The target is a creatininase family protein from the TACK group.

Target sequence: MKKHLLQEMSWVEAKDYFAKNDIVILPVGSTEQHGPQNPLGTDHIVAASLASEVARRTGVITLPVIPYGMSLHHMGFPGTIAVESEVFASYVFSVVKSLNRWGSNLWLY

Starting binder sequence: QHHGIRVVIIEVDVDDDGDILIYIYDNGRMYTFRVNLRTGEVERLDDDDDPVRVVIIVDDDGSVVAIINPDDDDQ

The predicted pose of the binder on its target:
Amino acid sequence: MKKHLLQEMSWVEAKDYFAKNDIVILPVGSTEQHGPQNPLGTDHIVAASLASEVARRTGVITLPVIPYGMSLHHMGFPGTIAVESEVFASYVFSVVKSLNRWGSNLWLY
Amino acid sequence: QHHGIRVVIIEVDVDDDGDILIYIYDNGRMYTFRVNLRTGEVERLDDDDDPVRVVIIVDDDGSVVAIINPDDDDQ
């Protein structure tokens, strides 16, 4: 049974995956209000669940969800976490950039 | 600069009416879908000219899944 969530894999399992595969899923959602009856994590919970099911069906692993987005229009509601656009873009870029190391054969040694 | 890993970003935004907006970023393209949870209908909202490399599937219980074809390299 193959794991499909990066966060549940050891570094050895990740090494084996990236020796054979050059694709991952990065789910993104936010922490913001969705009405008084819905949890603040509605977006990122749905994003993580969708990515997990895609990963399970395709064999393409998913990264842990990014649970914070730009959410500025929700800052009037308690519990909202907003990330400024430049910070968010830089954070996502750094995540993607880190993965470039694993797409090479540098670890075959 | 060499980039060896294709990163497919799946962003979800659930609106106040409970409709699910799904943004998929792949190879510099963005695909946008809206899912109506009451009916299970999926609508593509982005420009229609680009080939779709991702399939959105809605299960019988209203769960939304997207399938990404990792081998879709159309010559």

None of these binders has been made or tested, so every structure and binding effect here is a prediction.

## Step 1: Positions 10 and 12

Does changing the binder's Ile10 to Leu and Val12 to Ser help it stick to the target? No, predicted binding worsens, and the starting sequence remains the working design.

The original residues pair backbone to backbone with the target's Leu26 and Val28, while their side chains cover its Ile25, Val46, Ala47 and Leu50. The variant cannot be placed reliably, perhaps because both substitutions remove strand-favoring, beta-branched side chains.

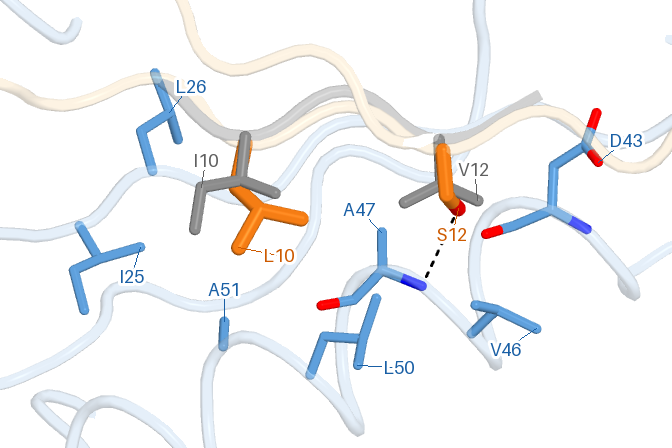
Ile10 to Leu and Val12 to Ser, with old side chains gray, new ones orange and target residues, including Ile25 and Val46, blue. The close-ups each come from a single predicted structure, whose polar contacts are dashed; the discussion ignores those that don't recur across predictions.

## Step 2: Positions 65, 66 and 68

Does a variant with Val65 to Trp, Ala66 to Val and Ile68 to Leu bind less well than the working design? No, it is predicted to bind about as well, and it is not adopted.

Trp65 keeps the contacts with target Glu53 and Arg57, and Leu68 those with target Ile25 and Val54. Val66 settles against target Leu50 as the binder's Ile10 leaves it, so gains and losses may cancel.

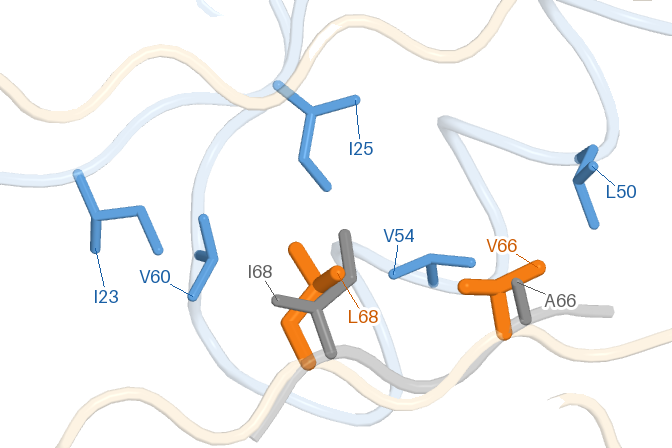
Ile68 to Leu and Ala66 to Val, with target Ile25, Leu50 and Val54.

## Step 3: Positions 7 and 10

Is Val7 to Glu with Ile10 to Leu an upgrade or a downgrade? A large predicted downgrade.

No dependable bound structure emerges. Val7 normally lies against target Val24, Leu26 and Val96, a greasy patch that probably tolerates a charge poorly, though Leu10 may share the blame.

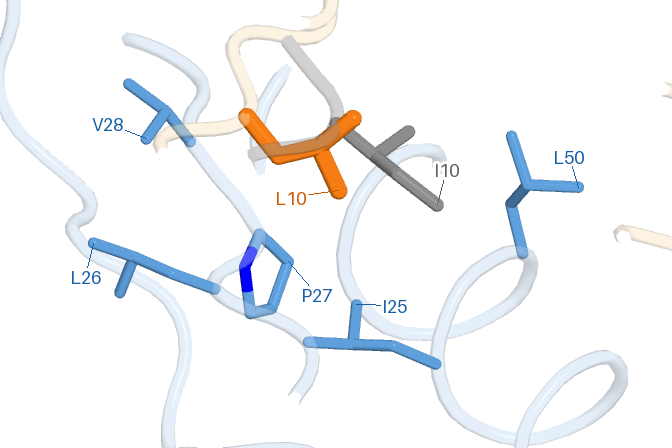
Ile10 to Leu, overlaid on the earlier design's pose, with target Ile25 and Leu50.

## Step 4: Positions 52 and 65

What do Val52 to Ala and Val65 to Trp do to predicted binding? Improvement. Both enter the working design.

Trp65 spans target Glu53 and Arg57, as valine does, and also reaches Val54 on the same helix. Its broad ring is the likelier cause, since binder position 52 makes no lasting target contact, but the two effects are not separated.

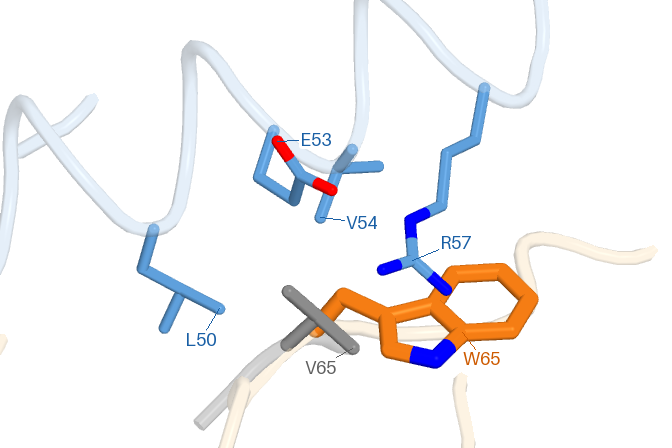
Val65 to Trp, with target Glu53, Val54 and Arg57.

## Step 5: Positions 59, 66 and 68

Would Asp59 to Glu, Ala66 to Val and Ile68 to Leu make a stronger or a weaker candidate? Weaker, the prediction suggests.

Glu59 preserves the salt bridge to target Arg57, and Val66 sits more snugly against target Leu50 and Val54. Leu68, however, lets go of target Ile25 and Val54, which may outweigh that gain.

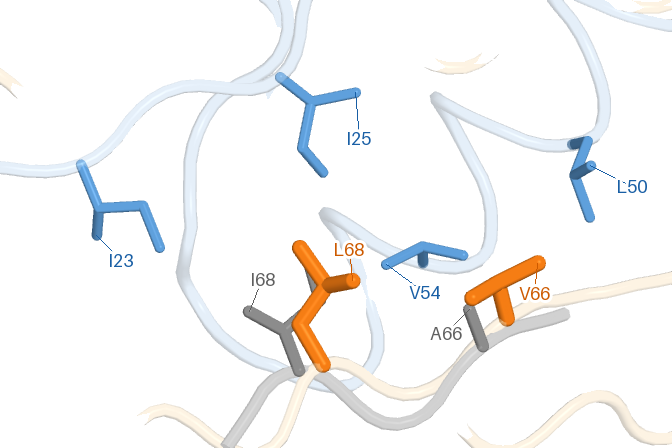
Ile68 to Leu and Ala66 to Val, with target Ile23, Ile25, Leu50 and Val54.

## Step 6: Positions 14 and 68

Do Val14 to Leu and Ile68 to Val make the binder stick better? No, modelled binding is far worse.

Leu14 trades packing against target Thr42 and Val46 for contact with target His34, but loses its backbone hydrogen bond to that histidine. The shorter Val68 has no stable contact, and the binder's Ile20 leaves target Val46. Either substitution could be costly.

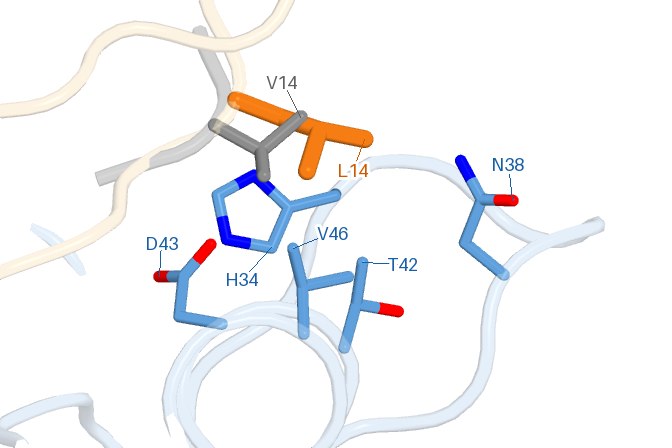
Val14 to Leu, with target His34, Thr42, Asp43 and Val46.

## Step 7: Positions 10, 12 and 68

Does the design bind less well with Ile10 to Val, Val12 to Ile and Ile68 to Asn? Yes, far less well by prediction.

Backbone pairing survives, and Ile12 keeps valine's contacts. But Val10 no longer covers target Ile25 and Leu50, and polar Asn68 leaves target Ile25 and Val54. Strand pairing alone seems insufficient without this hydrophobic cover.

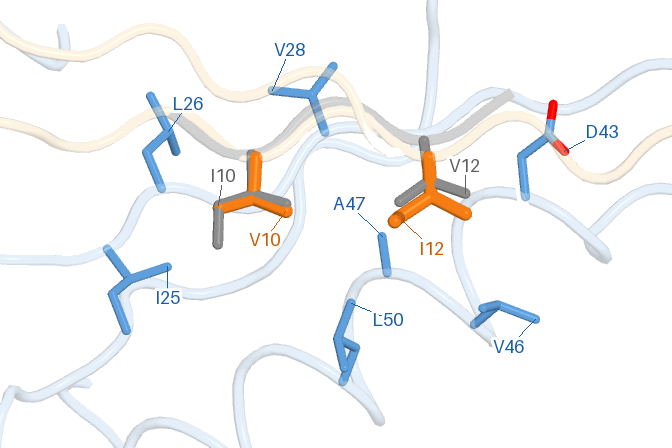
Val12 to Ile and Ile10 to Val, with target Ile25, Val46 and Leu50.

## Step 8: Positions 4, 63 and 66

Do Gly4 to Gln, Ser63 to Ala and Ala66 to Gly amount to an upgrade or a downgrade? A downgrade in computed binding.

These positions only graze the target, so the contacts explain little. Ala63 loses a faint touch on target Arg57, and flexible Gly66 might loosen the binder's own strand.

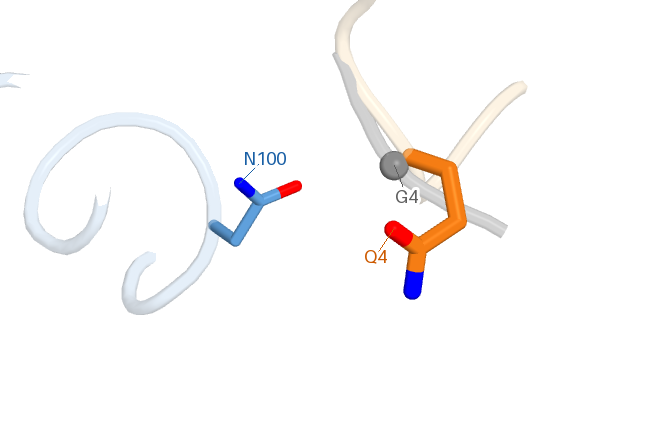
Gly4 to Gln, with target Asn100.

## Step 9: Positions 5, 59 and 65

What, briefly, follows from Ile5 to Leu, Asp59 to Gly and Trp65 to Lys? A steep decline in predicted binding.

Leu5 gains a backbone hydrogen bond to target Asn100 but leaves target Trp102 and Gly103. Gly59 cannot form the salt bridge to target Arg57, and Lys65 loses tryptophan's hold on that helix. The binder shifts and its Ile68 disengages too, so no single cause stands out.

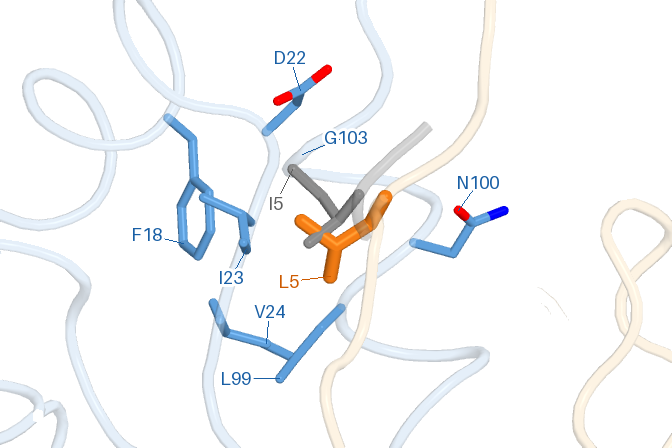
Ile5 to Leu, with target Phe18, Leu99 and Asn100.

## Step 10: Positions 1 and 13

Would Gln1 to His and Asp13 to His give a stronger or a weaker candidate? Stronger, as modelled, and both are carried forward.

Asp13 puts a negative charge near the target's acidic Glu32 and Asp43. His13 removes that repulsion and hydrogen-bonds to Asp43. This probably explains the gain, as neither residue at binder position 1 holds onto the target.

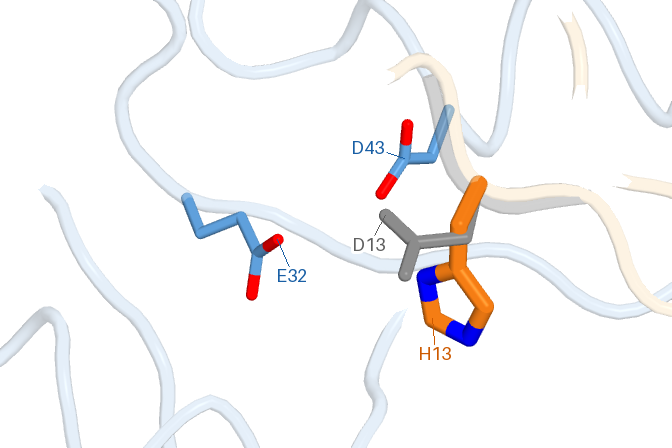
Asp13 to His, with target Glu32 and Asp43.

## Step 11: Positions 37 and 59

Do Leu37 to Pro and Asp59 to Glu improve the binder's grip? No, it is expected to weaken.

Glu59 still pairs with target Arg57, and binder position 37 stays out of the interface, but the binder's Ile68 loses a contact with target Val60. The cause is unclear: proline may strain the fold, or the longer acid may fit less well.

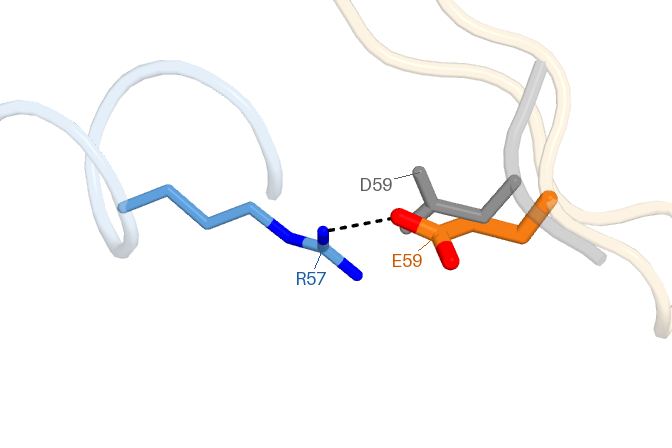
Asp59 to Glu, with target Arg57.

## Step 12: Positions 65 and 66

Does a variant with Trp65 to Arg and Ala66 to Val bind less well than the working design? Yes, predicted binding falls sharply.

Arg65 brings a positive charge beside target Arg57, and the salt bridge from the binder's Asp59 disappears. Repulsion plausibly outweighs the closer fit of Val66 against target Val54.

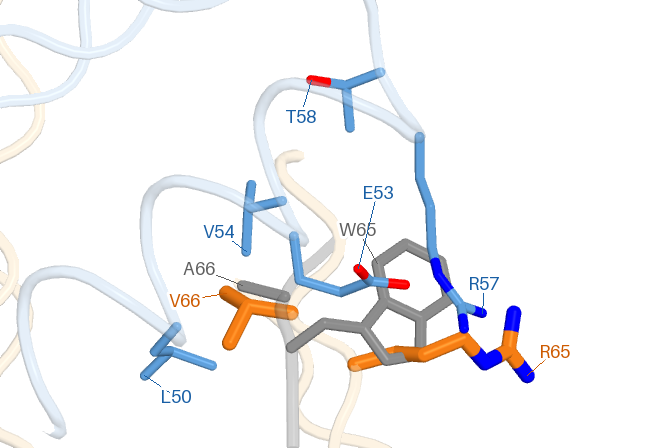
Trp65 to Arg and Ala66 to Val, with target Glu53, Val54 and Arg57.

## Step 13: Positions 20, 40 and 63

Are Ile20 to Leu, Gly40 to Arg and Ser63 to Thr together an upgrade or a downgrade? A predicted upgrade, and all three join the working design.

Where serine only brushes target Arg57, Thr63 rests on target Glu53, which the binder's Trp65 gives up. Leu20 keeps target Val46, Arg40 finds no regular target partner, and the binder's His13 adds packing against target Asp43. Threonine's extra methyl group and strand preference may help, but the credit belongs to the set.

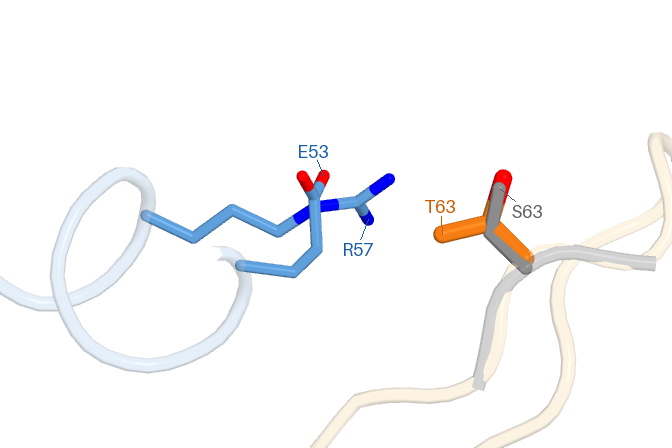
Ser63 to Thr, with target Glu53 and Arg57.

## Step 14: Positions 6 and 9

Which word describes predicted binding after Arg6 to Gln and Ile9 to Met? Decline.

Gln6 retains the backbone bonds to target Asp22 and Val24, and Met9 reaches target Val28 as well as Leu26. The contacts do not explain the result, and they show that touching more of the target need not help.

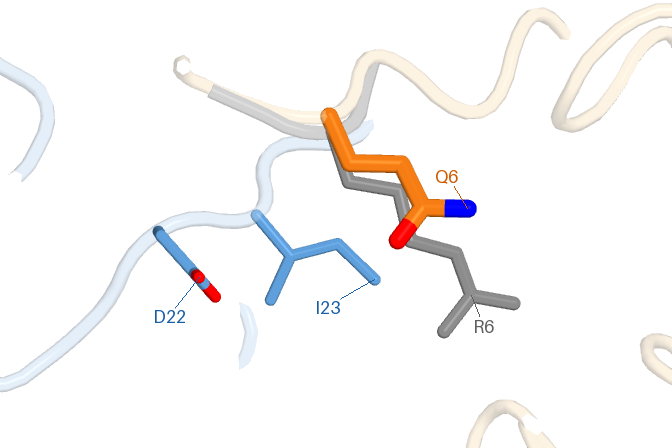
Arg6 to Gln, with target Asp22 and Ile23.

## Step 15: Positions 5, 8 and 64

Would Ile5 to Leu, Val8 to Thr and Val64 to Leu strengthen or weaken the candidate? They are predicted to weaken it greatly.

In the working design, Ile5 nestles among target Phe18, Leu99 and Trp102, Val8 meets target Ile23, and Val64 meets target Leu50. Altered shape or added polarity could upset these nonpolar contacts, but the variant's placement is too uncertain to tell.

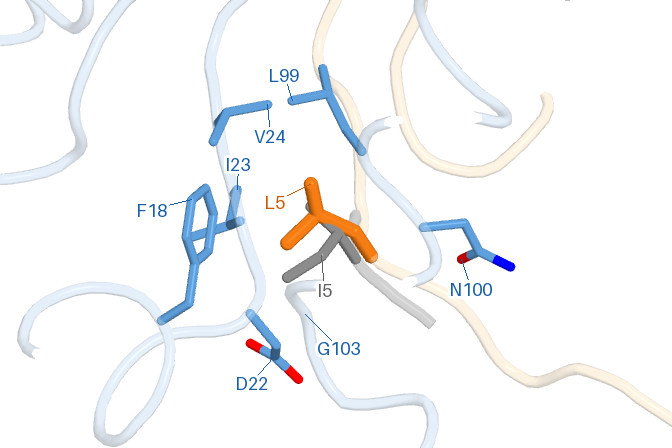
Ile5 to Leu, with target Phe18, Ile23, Val24 and Leu99.

## Step 16: Positions 9 and 65

Does the binder hold on better with Ile9 to Leu and Trp65 to Phe? No, computed binding is much worse.

Leu9 adds contact with target Val28 and Phe65 with target Glu53. Elsewhere, the binder's Ile22 gains target Leu50 while its Ile68 loses target Val60. These exchanges do not account for so large a drop.

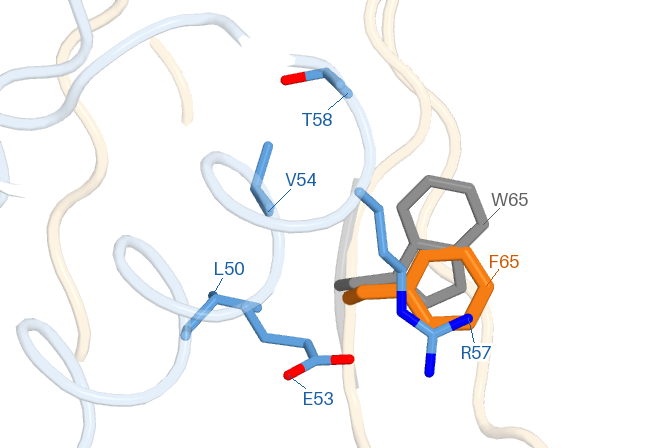
Trp65 to Phe, with target Glu53 and Arg57.

## Step 17: Positions 4, 12 and 65

Do Gly4 to Ser, Val12 to Pro and Trp65 to Val leave the design binding less well? Yes, much less well in the prediction.

Pro12 still touches target Val46 and Ala47, but proline has no amide hydrogen, and the backbone bond to target Val28 is lost. Broken pairing is a likely contributor. Val65 keeps target Arg57, though the binder's Val64 and Ile68 lose target Leu50 and Val60, respectively.

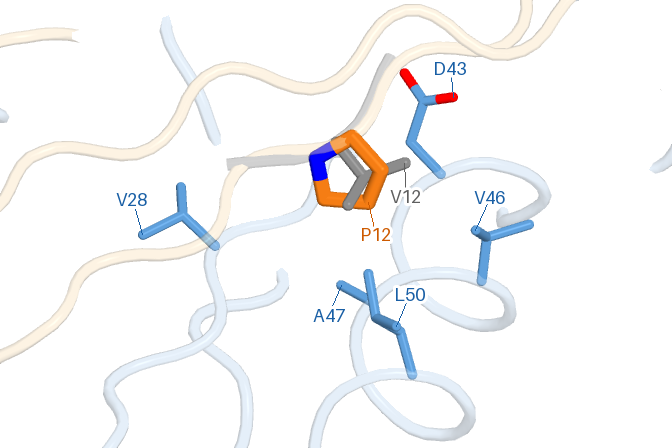
Val12 to Pro, with target Val28, Val46 and Ala47.

## Step 18: Positions 10 and 68

Is Ile10 to Leu with Ile68 to Gly an upgrade or a downgrade? A major downgrade in modelled binding.

Leu10 keeps its backbone pairing and adds target Leu50 and Ala51, although the binder's Val14 leaves target Val46. Gly68 has no side chain to cover target Ile25, Val54 and Val60, which is probably the greater loss.

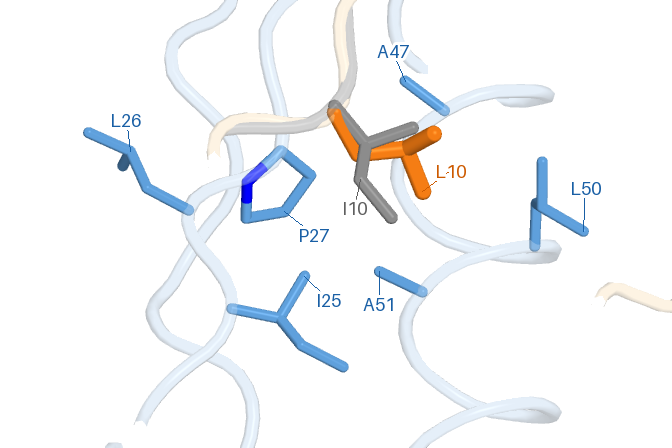
Ile10 to Leu, with target Ile25, Leu50 and Ala51.

## What the predictions favor

The best design comes from step 13 and is predicted to bind far better than the start, in a confidently modelled complex. It carries Gln1 to His, Asp13 to His, Ile20 to Leu, Gly40 to Arg, Val52 to Ala, Ser63 to Thr and Val65 to Trp.

Final binder sequence: HHHGIRVVIIEVHVDDDGDLLIYIYDNGRMYTFRVNLRTREVERLDDDDDPARVVIIVDDDGTVWAIINPDDDDQ

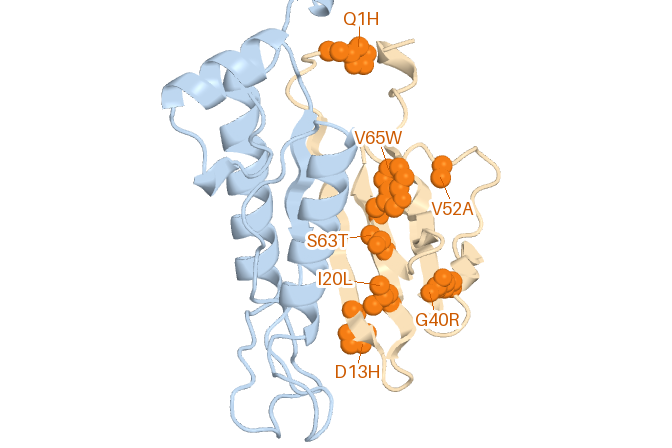
The final complex, with the target pale blue, the binder pale orange and side chains that differ from the start as orange spheres.

The predictions favor a binder strand whose positions 6, 8, 10 and 12 pair with the target's backbone from Asp22 to Val28. Along and beside it, they favor beta-branched hydrophobic residues: Ile5, Val7, Val8, Ile9, Ile10, Val12 and Val14. Binder position 13, facing target Glu32 and Asp43, appears to suit a hydrogen-bonding residue such as histidine better than an acid.

Against the target helix from Leu50 to Arg57, the favored binder offers Asp59 for a salt bridge, Thr63 and Val64 for packing, a broad Trp65 and a small Ala66. Its Ile68 covers target Ile25, Val54 and Val60, and no variant replacing it comes out ahead.

Because the substitutions come in groups, individual rules remain inferences. The predictions argue against proline in the pairing strand, polar residues at its hydrophobic sites, positive charge at binder position 65, a smaller residue at 68, and assuming that leucine can stand in for isoleucine at the heart of the interface.